How can an antibody grip a surface where acidic side chains, lysines and exposed hydrophobic groups lie side by side? This site on a DUF4240 domain-containing protein from Bacteroidota spans helices and an adjoining loop, so a binder must accommodate both signs of charge, nonpolar patches and open backbone. All structures and binding changes described here are computed, not measured.

Target: MNSNELKSFWSVIEQSQNNVNRLQTILENYTKEELIKFQEIFVELSAELKDEPYIDYMEDSEDGIEDIANWIVSKGEIFYNNILNNPEKTPYSVENLTDEILYGIADDVCFEKYGITTGIW

Starting antibody Fv: VH: QVQLVQSGAEVKKPGASVKVSCKASGYDFKIAEMHWVRQAPGQGLEWMGYIRIHDAKTKYAQNFQDRVTMTRDTSISTAYMELSRLRSDDTAVYYCARYVTQDEEYTDAYWGQGTTVTVSS VL: DIVMSQSPSSLSASVGDRVTITCKSSQSVYKSLNGKELLAWYQQKPGKSPKLLIYWADKLASGVPDRFSGSGSGTDFTLTISSLQPEDFATYYCQQYADGYTFGQGTKLEIK

Modelled complex:
């Protein structure tokens, strides 16, 4: 991903305001290739957090770790960068916040629009 | 060469269950949904439901909703359909199928060879 | 659920004839999000799996002879075989995949 793609990604996350329906509406205008790119960036940013030192502050479960990383990406660029710079601020759990997680919305839109998912895990 | 290869014929008694497998090759298994269709002797095609391979989300036809379970194993590119509480009128050939989609890269349809299930007392 | 009605349920025709099969859906199969009529036609011979002929109502599937054509929009669709061949003896199904993935009851074509 390049700097312009990353800036566009964060702009979309901010416009969604942690709302899955808002994100879905924005992404409905995307092409298949744009949906794939969006999901690629999401997964890449989330993967950064599924390693030391961030994982040291999270609950010890694979589902929990996944949810926390995806939730942090969903909160937007400022919050994401604050966690990167301050690993001790990583939440232990997001169990009561899972409705704010934006992971997989690109797959839902891709499925509705094209009858396939993005293929990005 | 896309292939869908199904498990062999089954003979069952009323009240039993049957699980049919469908092994896929030659395409990206995880991005497409797998459909199940049956055809009773001398009858037309009856859609039973689908499973979205990516996340295992399912949609079942209403008259199968309480008896059918569709699953998949992405590590071996295989989808499964299980039908419980079998009746004699469940005697049919059961097909798996990957349908044509709304996406221009996936404009072909592929069907398994069919699995004959005979339900008799 | 979208109900699909085919007509006729059976017919006999001679080699070289023009054959028309119709399919009517209870609701539109047009999907505005992608701009397509989500209607397909299949051919099935005894003991064989269905074979795709037409997708998106009027697009010819790969390897299908151009004597097959599809037309229609919304709720009314037609499959045409312009010059019937001996190998066209089969049962034909329309199928919608806009909502619920339902099939017509089939049209059995017998060639004399």
């Amino acid at each position: 991903m390049n700097s312009n793609e990353l800036k566009s990604f964060w702009s979309v996350i901010e416009q969604s305001q942690n709302n899955v329906n808002r994100l879905q509406t924005i992404l409905e205008n995307y092409t298949k290739e744009e949906l794939i790119k969006f999901q690629e960036i999401f997964v890449e940013l989330s993967a950064e957090l599924k390693d030391e030192p961030y994982i040291d502050y999270m609950e010890d479960s694979e589902d929990g770790i996944e949810d926390i990383a995806n939730w942090i990406v969903s909160k937007g660029e400022i919050f994401y960068n604050n966690i990167l710079n301050n690993p001790e601020k990583t939440p232990y759990s997001v169990e009561n916040l899972t409705d704010e997680i934006l992971y997989g919305i690109a797959d839902d839109v891709c499925f509705e629009k094209y009858g396939i998912t993005t293929g990005i895990w | 060469q896309v292939q869908l290869v199904q498990s062999g014929a089954e003979v069952k008694k009323p009240g039993a269950s049957v699980k049919v497998s469908c092994k896929a090759s030659g395409y990206d298994f995880k991005i497409a949904e797998m459909h199940w269709v049956r055809q009773a002797p001398g009858q037309g095609l009856e859609w039973m439901g689908y499973i979205r391979i990516h996340d295992a989300k399912t949609k079942y036809a209403q008259n199968f909703q309480d008896r059918v379970t569709m699953t998949r194993d992405t590590s071996i590119s295989t989808a499964y359909m299980e039908l419980s509480r079998l009746r004699s009128d469940d005697t049919a050939v059961y097909y798996c199928a990957r349908y044509v989609t709304q996406d221009e890269e996936y404009t072909d349809a592929y069907w398994g060879q069919g699995t004959t299930v005979t339900v008799s007392s | 659920d979208i109900v699909m009605s085919q007509s006729p349920s059976s017919l006999s025709a001679s080699v070289g004839d023009r054959v028309t099969i119709t399919c009517k859906s209870s609701q539109s199969v047009y999907k505005s999000l992608n701009g397509k009529e989500l209607l397909a036609w299949y051919q099935q011979k005894p003991g064989k799996s269905p074979k795709l002929l037409i997708y998106w109502a009027d697009k010819l599937a790969s390897g299908v002879p151009d004597r097959f054509s599809g037309s229609g929009s919304g709720t009314d669709f037609t499959l045409t075989i312009s010059s019937l061949q001996p190998e066209d003896f089969a049962t034909y199904y329309c199928q919608q995949y806009a909502d619920g993935y339902t099939f017509g009851q089939g049209t059995k074509l017998e060639i004399k």

H: and L: mark the binder's heavy and light chains, each numbered sequentially, and target residues have no prefix. Each step is compared with the template, the best design so far.

What follows from reversing two charges with H:R52E/L:K31D? The variant is predicted to bind far worse. In the template, H:R52 in CDR-H2 forms a salt bridge with D108 and rests against F111 and T117, while L:K31 in CDR-L1 pairs with E112. The variant cannot be placed reliably, but setting acids opposite acids plausibly turns attraction into repulsion.

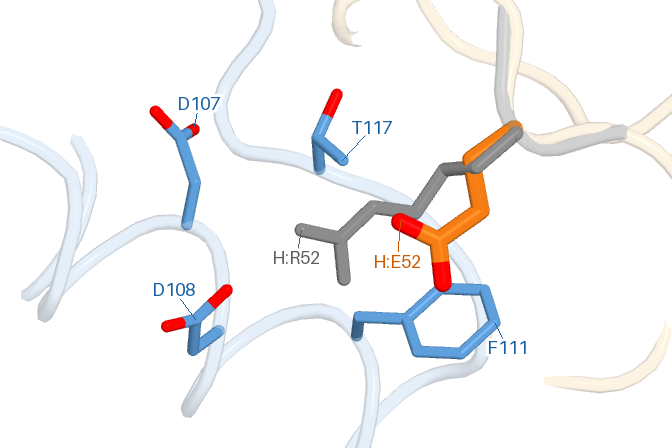
H:R52E is overlaid on the template's pose near D107, D108, F111 and T117, with the old side chain gray, the new one orange and target residues blue. Here and below, any dashes link polar atoms that lie close in one sampled model; some don't hold up in repeat predictions, and the text doesn't count them.

How do the aromatic replacements H:H54Y/H:Y106F fare? They give a poorer predicted binder. H:H54 in CDR-H2 hydrogen-bonds to D107 and touches T117, and H:Y106 in CDR-H3 lies against I116. With no dependable model of the new complex, neither the larger ring at H:54 nor the missing hydroxyl at H:106 can be singled out.

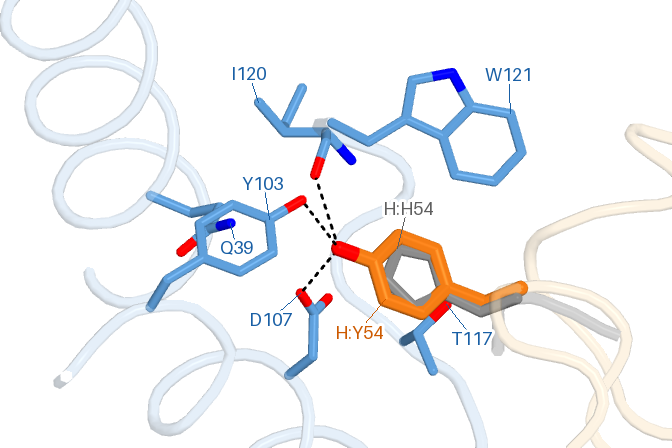
H:H54Y is shown with D107, T117, I120 and W121.

What does L:N34S do in CDR-L1? This design is predicted to bind better and becomes the template. Asparagine hydrogen-bonds to the backbone of K113, whereas the shorter serine only grazes that residue. The contacts do not explain the gain.

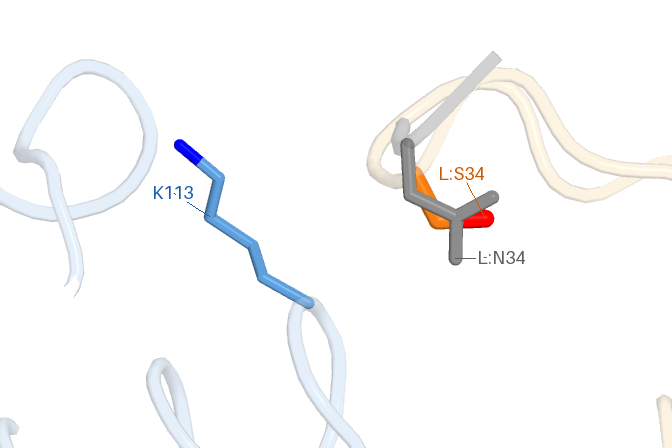
L:N34S is shown beside K113.

What happens when H:Q102W/L:L33W introduces two tryptophans? The result is a far poorer predicted binder. H:Q102 in CDR-H3 hydrogen-bonds to the backbone of E112 and G115 and leans on Y114, while L:L33 in CDR-L1 touches E28 and K113. The bulky rings may not fit here, though the variant's placement is too uncertain to tell.

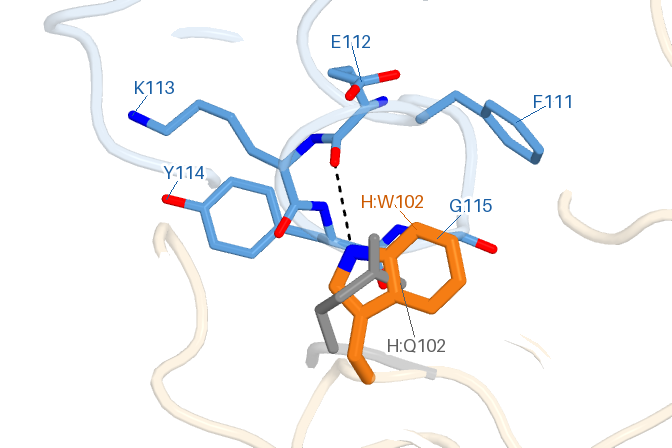
H:Q102W is shown along the stretch from F111 to G115.

How does H:Q102L/L:K31T compare with the template? It is predicted to bind far worse. Leucine lacks the amide with which H:Q102 engages the target backbone, and threonine lacks the charge that pairs L:K31 with E112. Either loss could matter, and no trustworthy structure emerges to show the new contacts.

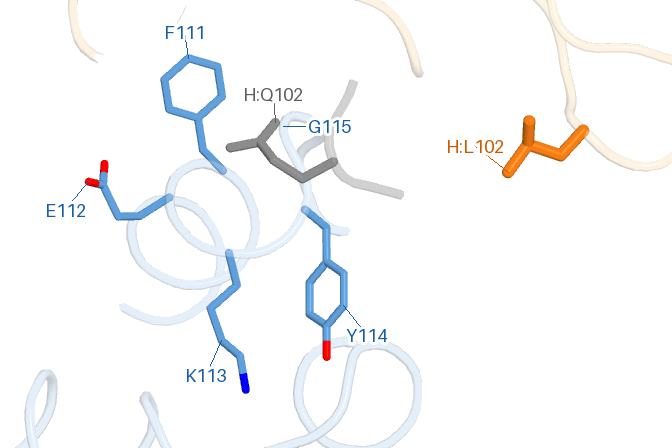
H:Q102L is overlaid on the template's pose near E112, Y114 and G115.

What comes of H:E33A in CDR-H1? It yields a better predicted binder and is carried forward. Glutamate and alanine both contact F111, so the likely benefit is the removal of a charge beside a nonpolar ring on an acidic helix. Elsewhere, L:S34 gains a hydrogen bond to the K113 backbone, and H:K30 loses touch with W121.

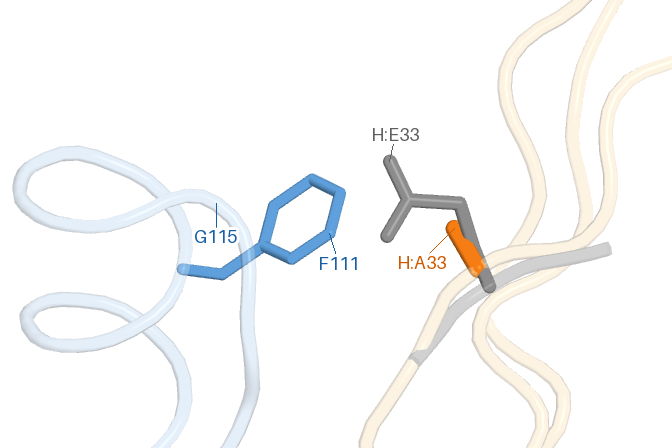
H:E33A is shown with F111 and G115.

What if H:Q102G removes a side chain altogether? The design is predicted to bind far worse. Glycine keeps the main-chain hydrogen bond to Y114 but gives up the bonds to the E112 and G115 backbone and the packing against K113 and Y114. Nearby, H:D103, L:L33 and L:S34 also lose contacts. This lone replacement suggests that glutamine anchors the loop, although glycine's flexibility may add to the cost.

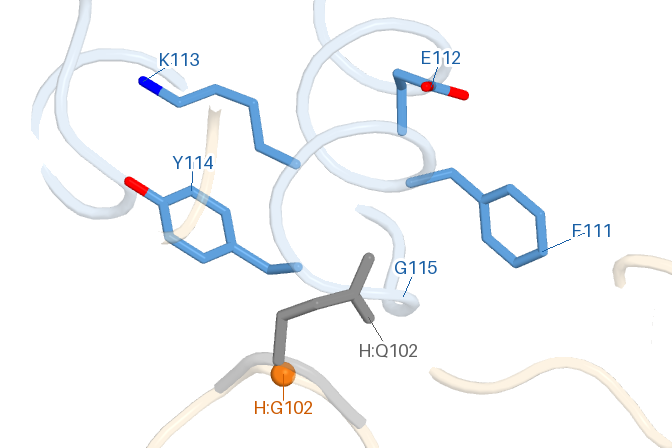
H:Q102G is shown with E112, K113, Y114 and G115.

Where does H:D103S/L:V29I stand? It is a poorer predicted binder. H:D103 in CDR-H3 forms a salt bridge with K32 and nestles against Y114 and I116. Serine retains the packing and main-chain bond with Y114 but loses K32 and I116. Neither residue at L:29 in CDR-L1 makes lasting contact with the target, so the heavy-chain replacement is the likelier cause, though it is not tested alone.

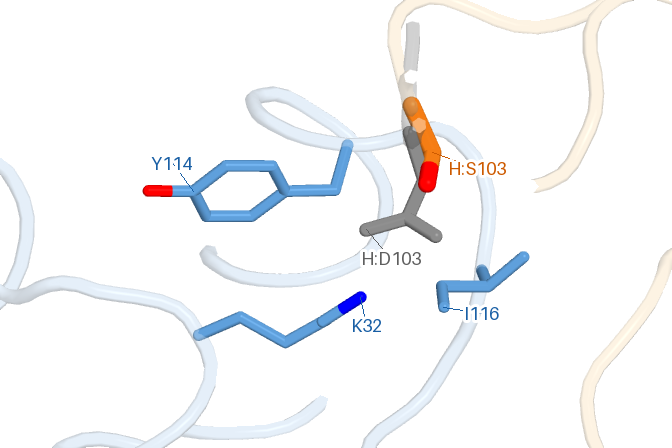
H:D103S is shown with K32, Y114 and I116.

What is the effect of H:R52K/H:H54L in CDR-H2? The variant is predicted to bind better, and both replacements enter the template. Arginine pairs only with D108, whereas lysine bridges D107 and D108 and still meets F111. Leucine gives up histidine's hydrogen bond to D107 but adds G119 and I120 to the contacts with T117 and W121. The pair may divide the work, with lysine serving the acids and leucine covering the loop, so neither earns sole credit.

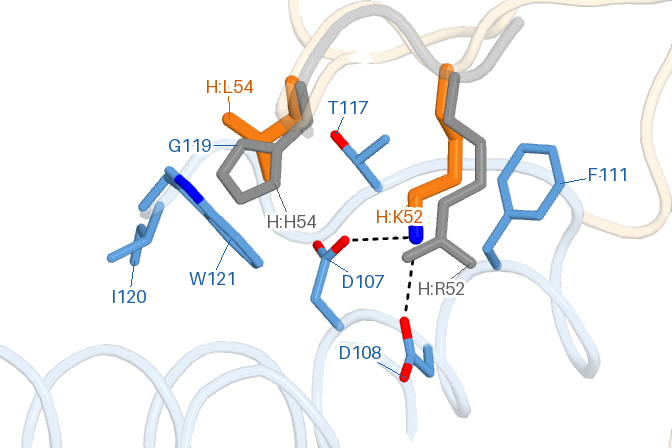
H:R52K/H:H54L is shown with D107, D108, F111, T117, I120 and W121.

Does H:E105Q/L:K31R alter the picture? It is predicted to bind about equally well, and the template stays. In CDR-H3, the salt bridge from H:E105 to K32 becomes a hydrogen bond, while arginine at L:31 fails to hold E112 steadily. These ion pairs appear dispensable in this combination, perhaps because water competes for them.

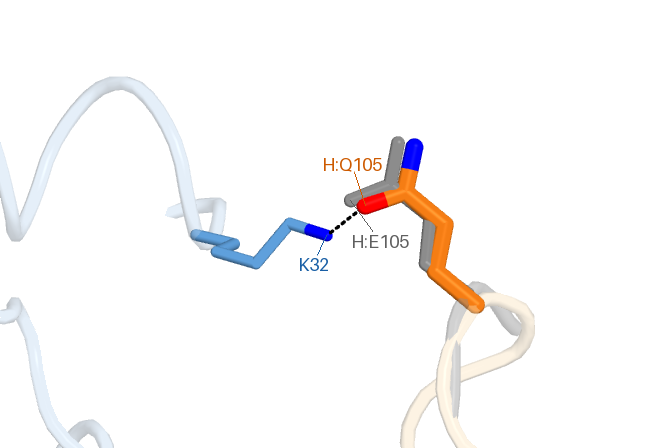
H:E105Q is shown beside K32.

What does an extra methylene do in H:D103E? It makes a poorer predicted binder. Glutamate preserves the K32 salt bridge and the main-chain bond to Y114 but no longer packs against that tyrosine. Hydrogen bonding from H:I31 to T117 is reduced, and that from L:S34 to K113 is lost. Since the charge is unchanged, side-chain length seems to matter.

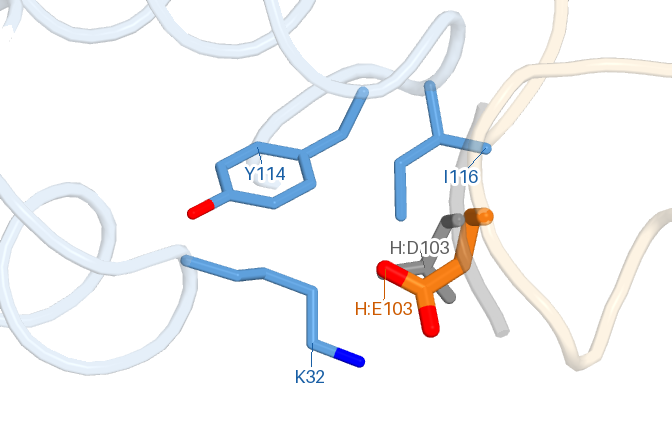
H:D103E is shown with K32, Y114 and I116.

How does the design respond to H:Y50F/L:K31W? It is predicted to bind worse. Phenylalanine at H:50 in CDR-H2 meets F111 as tyrosine does, while tryptophan trades the E112 salt bridge for a hydrogen bond to that residue's backbone. The same bridge disappears without net cost in H:E105Q/L:K31R, so tryptophan's bulk or the missing tyrosine hydroxyl may be responsible.

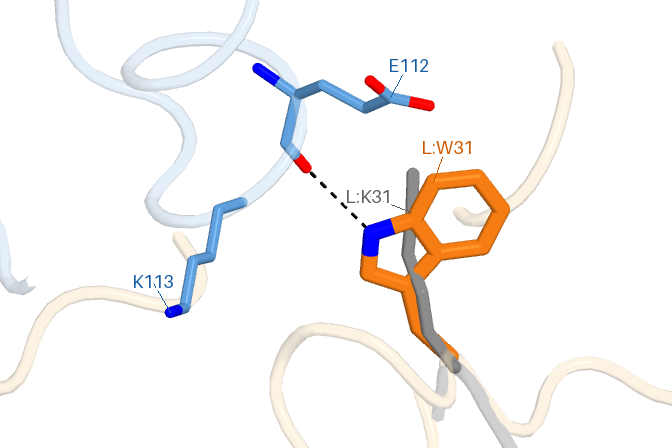
L:K31W is shown with E112 and K113.

What about the charge reversal H:D55R in CDR-H2? This variant is a poorer predicted binder. H:D55 touches W121 and sits near the like charges of D107 and D108. Arginine forms salt bridges with both acids and hydrogen-bonds to the G104 backbone, but the W121 contact goes, and H:K52 loses D107. The new cation may simply compete with the existing one.

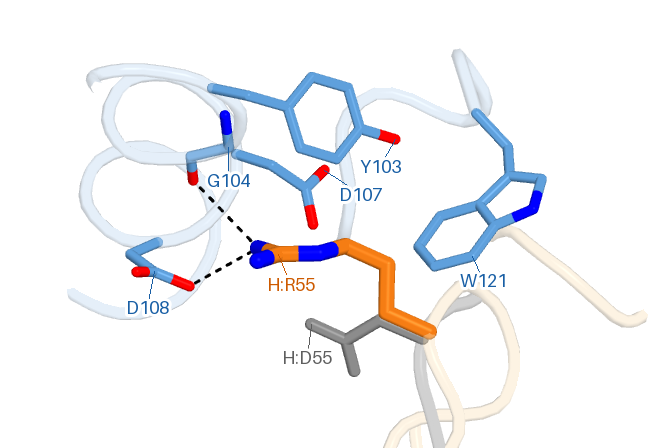
H:D55R is shown with G104, D107, D108 and W121.

How does the nonpolar replacement H:D103L turn out? The design is predicted to bind far worse. Leucine still touches Y114 and I116 but loses both the K32 salt bridge and the main-chain bond to Y114, and neighboring H:Q102 loses its bond to E112. Serine and glutamate each keep their own main-chain bond, which may explain their smaller penalties.

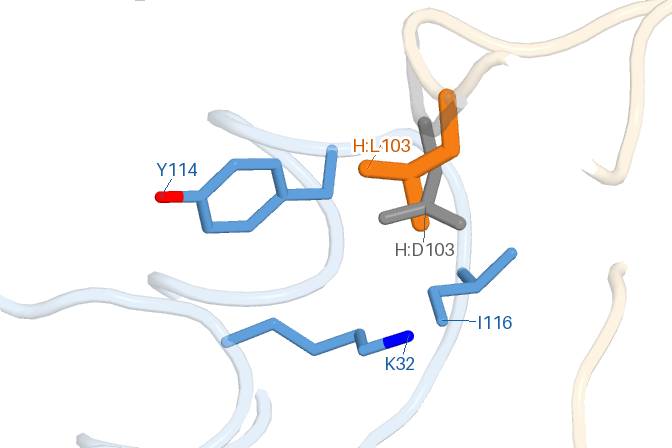
H:D103L is shown with K32, Y114 and I116.

The best design overall carries H:E33A/H:R52K/H:H54L/L:N34S. It is predicted to bind far better than the starting antibody, and its interface is modelled with confidence.

Final design: VH: QVQLVQSGAEVKKPGASVKVSCKASGYDFKIAAMHWVRQAPGQGLEWMGYIKILDAKTKYAQNFQDRVTMTRDTSISTAYMELSRLRSDDTAVYYCARYVTQDEEYTDAYWGQGTTVTVSS VL: DIVMSQSPSSLSASVGDRVTITCKSSQSVYKSLSGKELLAWYQQKPGKSPKLLIYWADKLASGVPDRFSGSGSGTDFTLTISSLQPEDFATYYCQQYADGYTFGQGTKLEIK

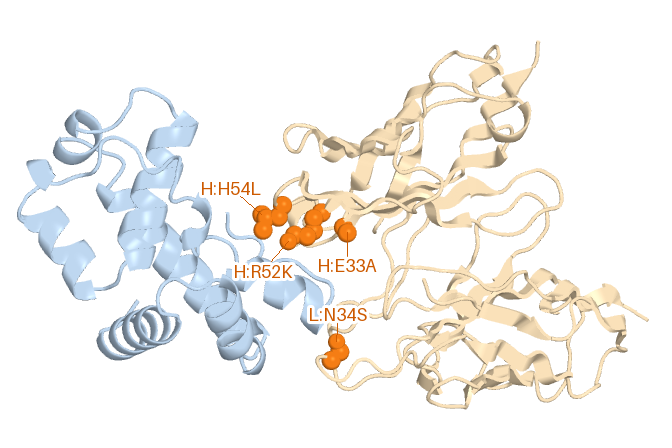
The whole final complex is shown with the target pale blue, the binder pale orange and the side chains that differ from the start as orange spheres.

The predictions favor a binder whose CDR-H3 grips the target backbone between E112 and G115, with glutamine at H:102 and a short acid at H:103 facing K32. In CDR-H2, they favor lysine at H:52 against D107 and D108 together with leucine at H:54 along the loop from T117 to W121. F111 suits a small, uncharged residue at H:33 alongside H:Y50, and serine is preferred to asparagine at L:34. Supporting contacts come from H:I31 and H:Y106 at I116 and from H:K57 at D108, while the ion pairs at H:105 and L:31 look more negotiable.

The same predictions argue against replacing H:Q102 or H:D103, placing acids opposite the acidic helix, and adding arginine at H:55 beside an already paired lysine. Combinations that bring larger aromatic rings to H:54, H:102, L:31 or L:33 also fare poorly. On this surface, side-chain fit and backbone hydrogen bonds appear to count for more than additional salt bridges.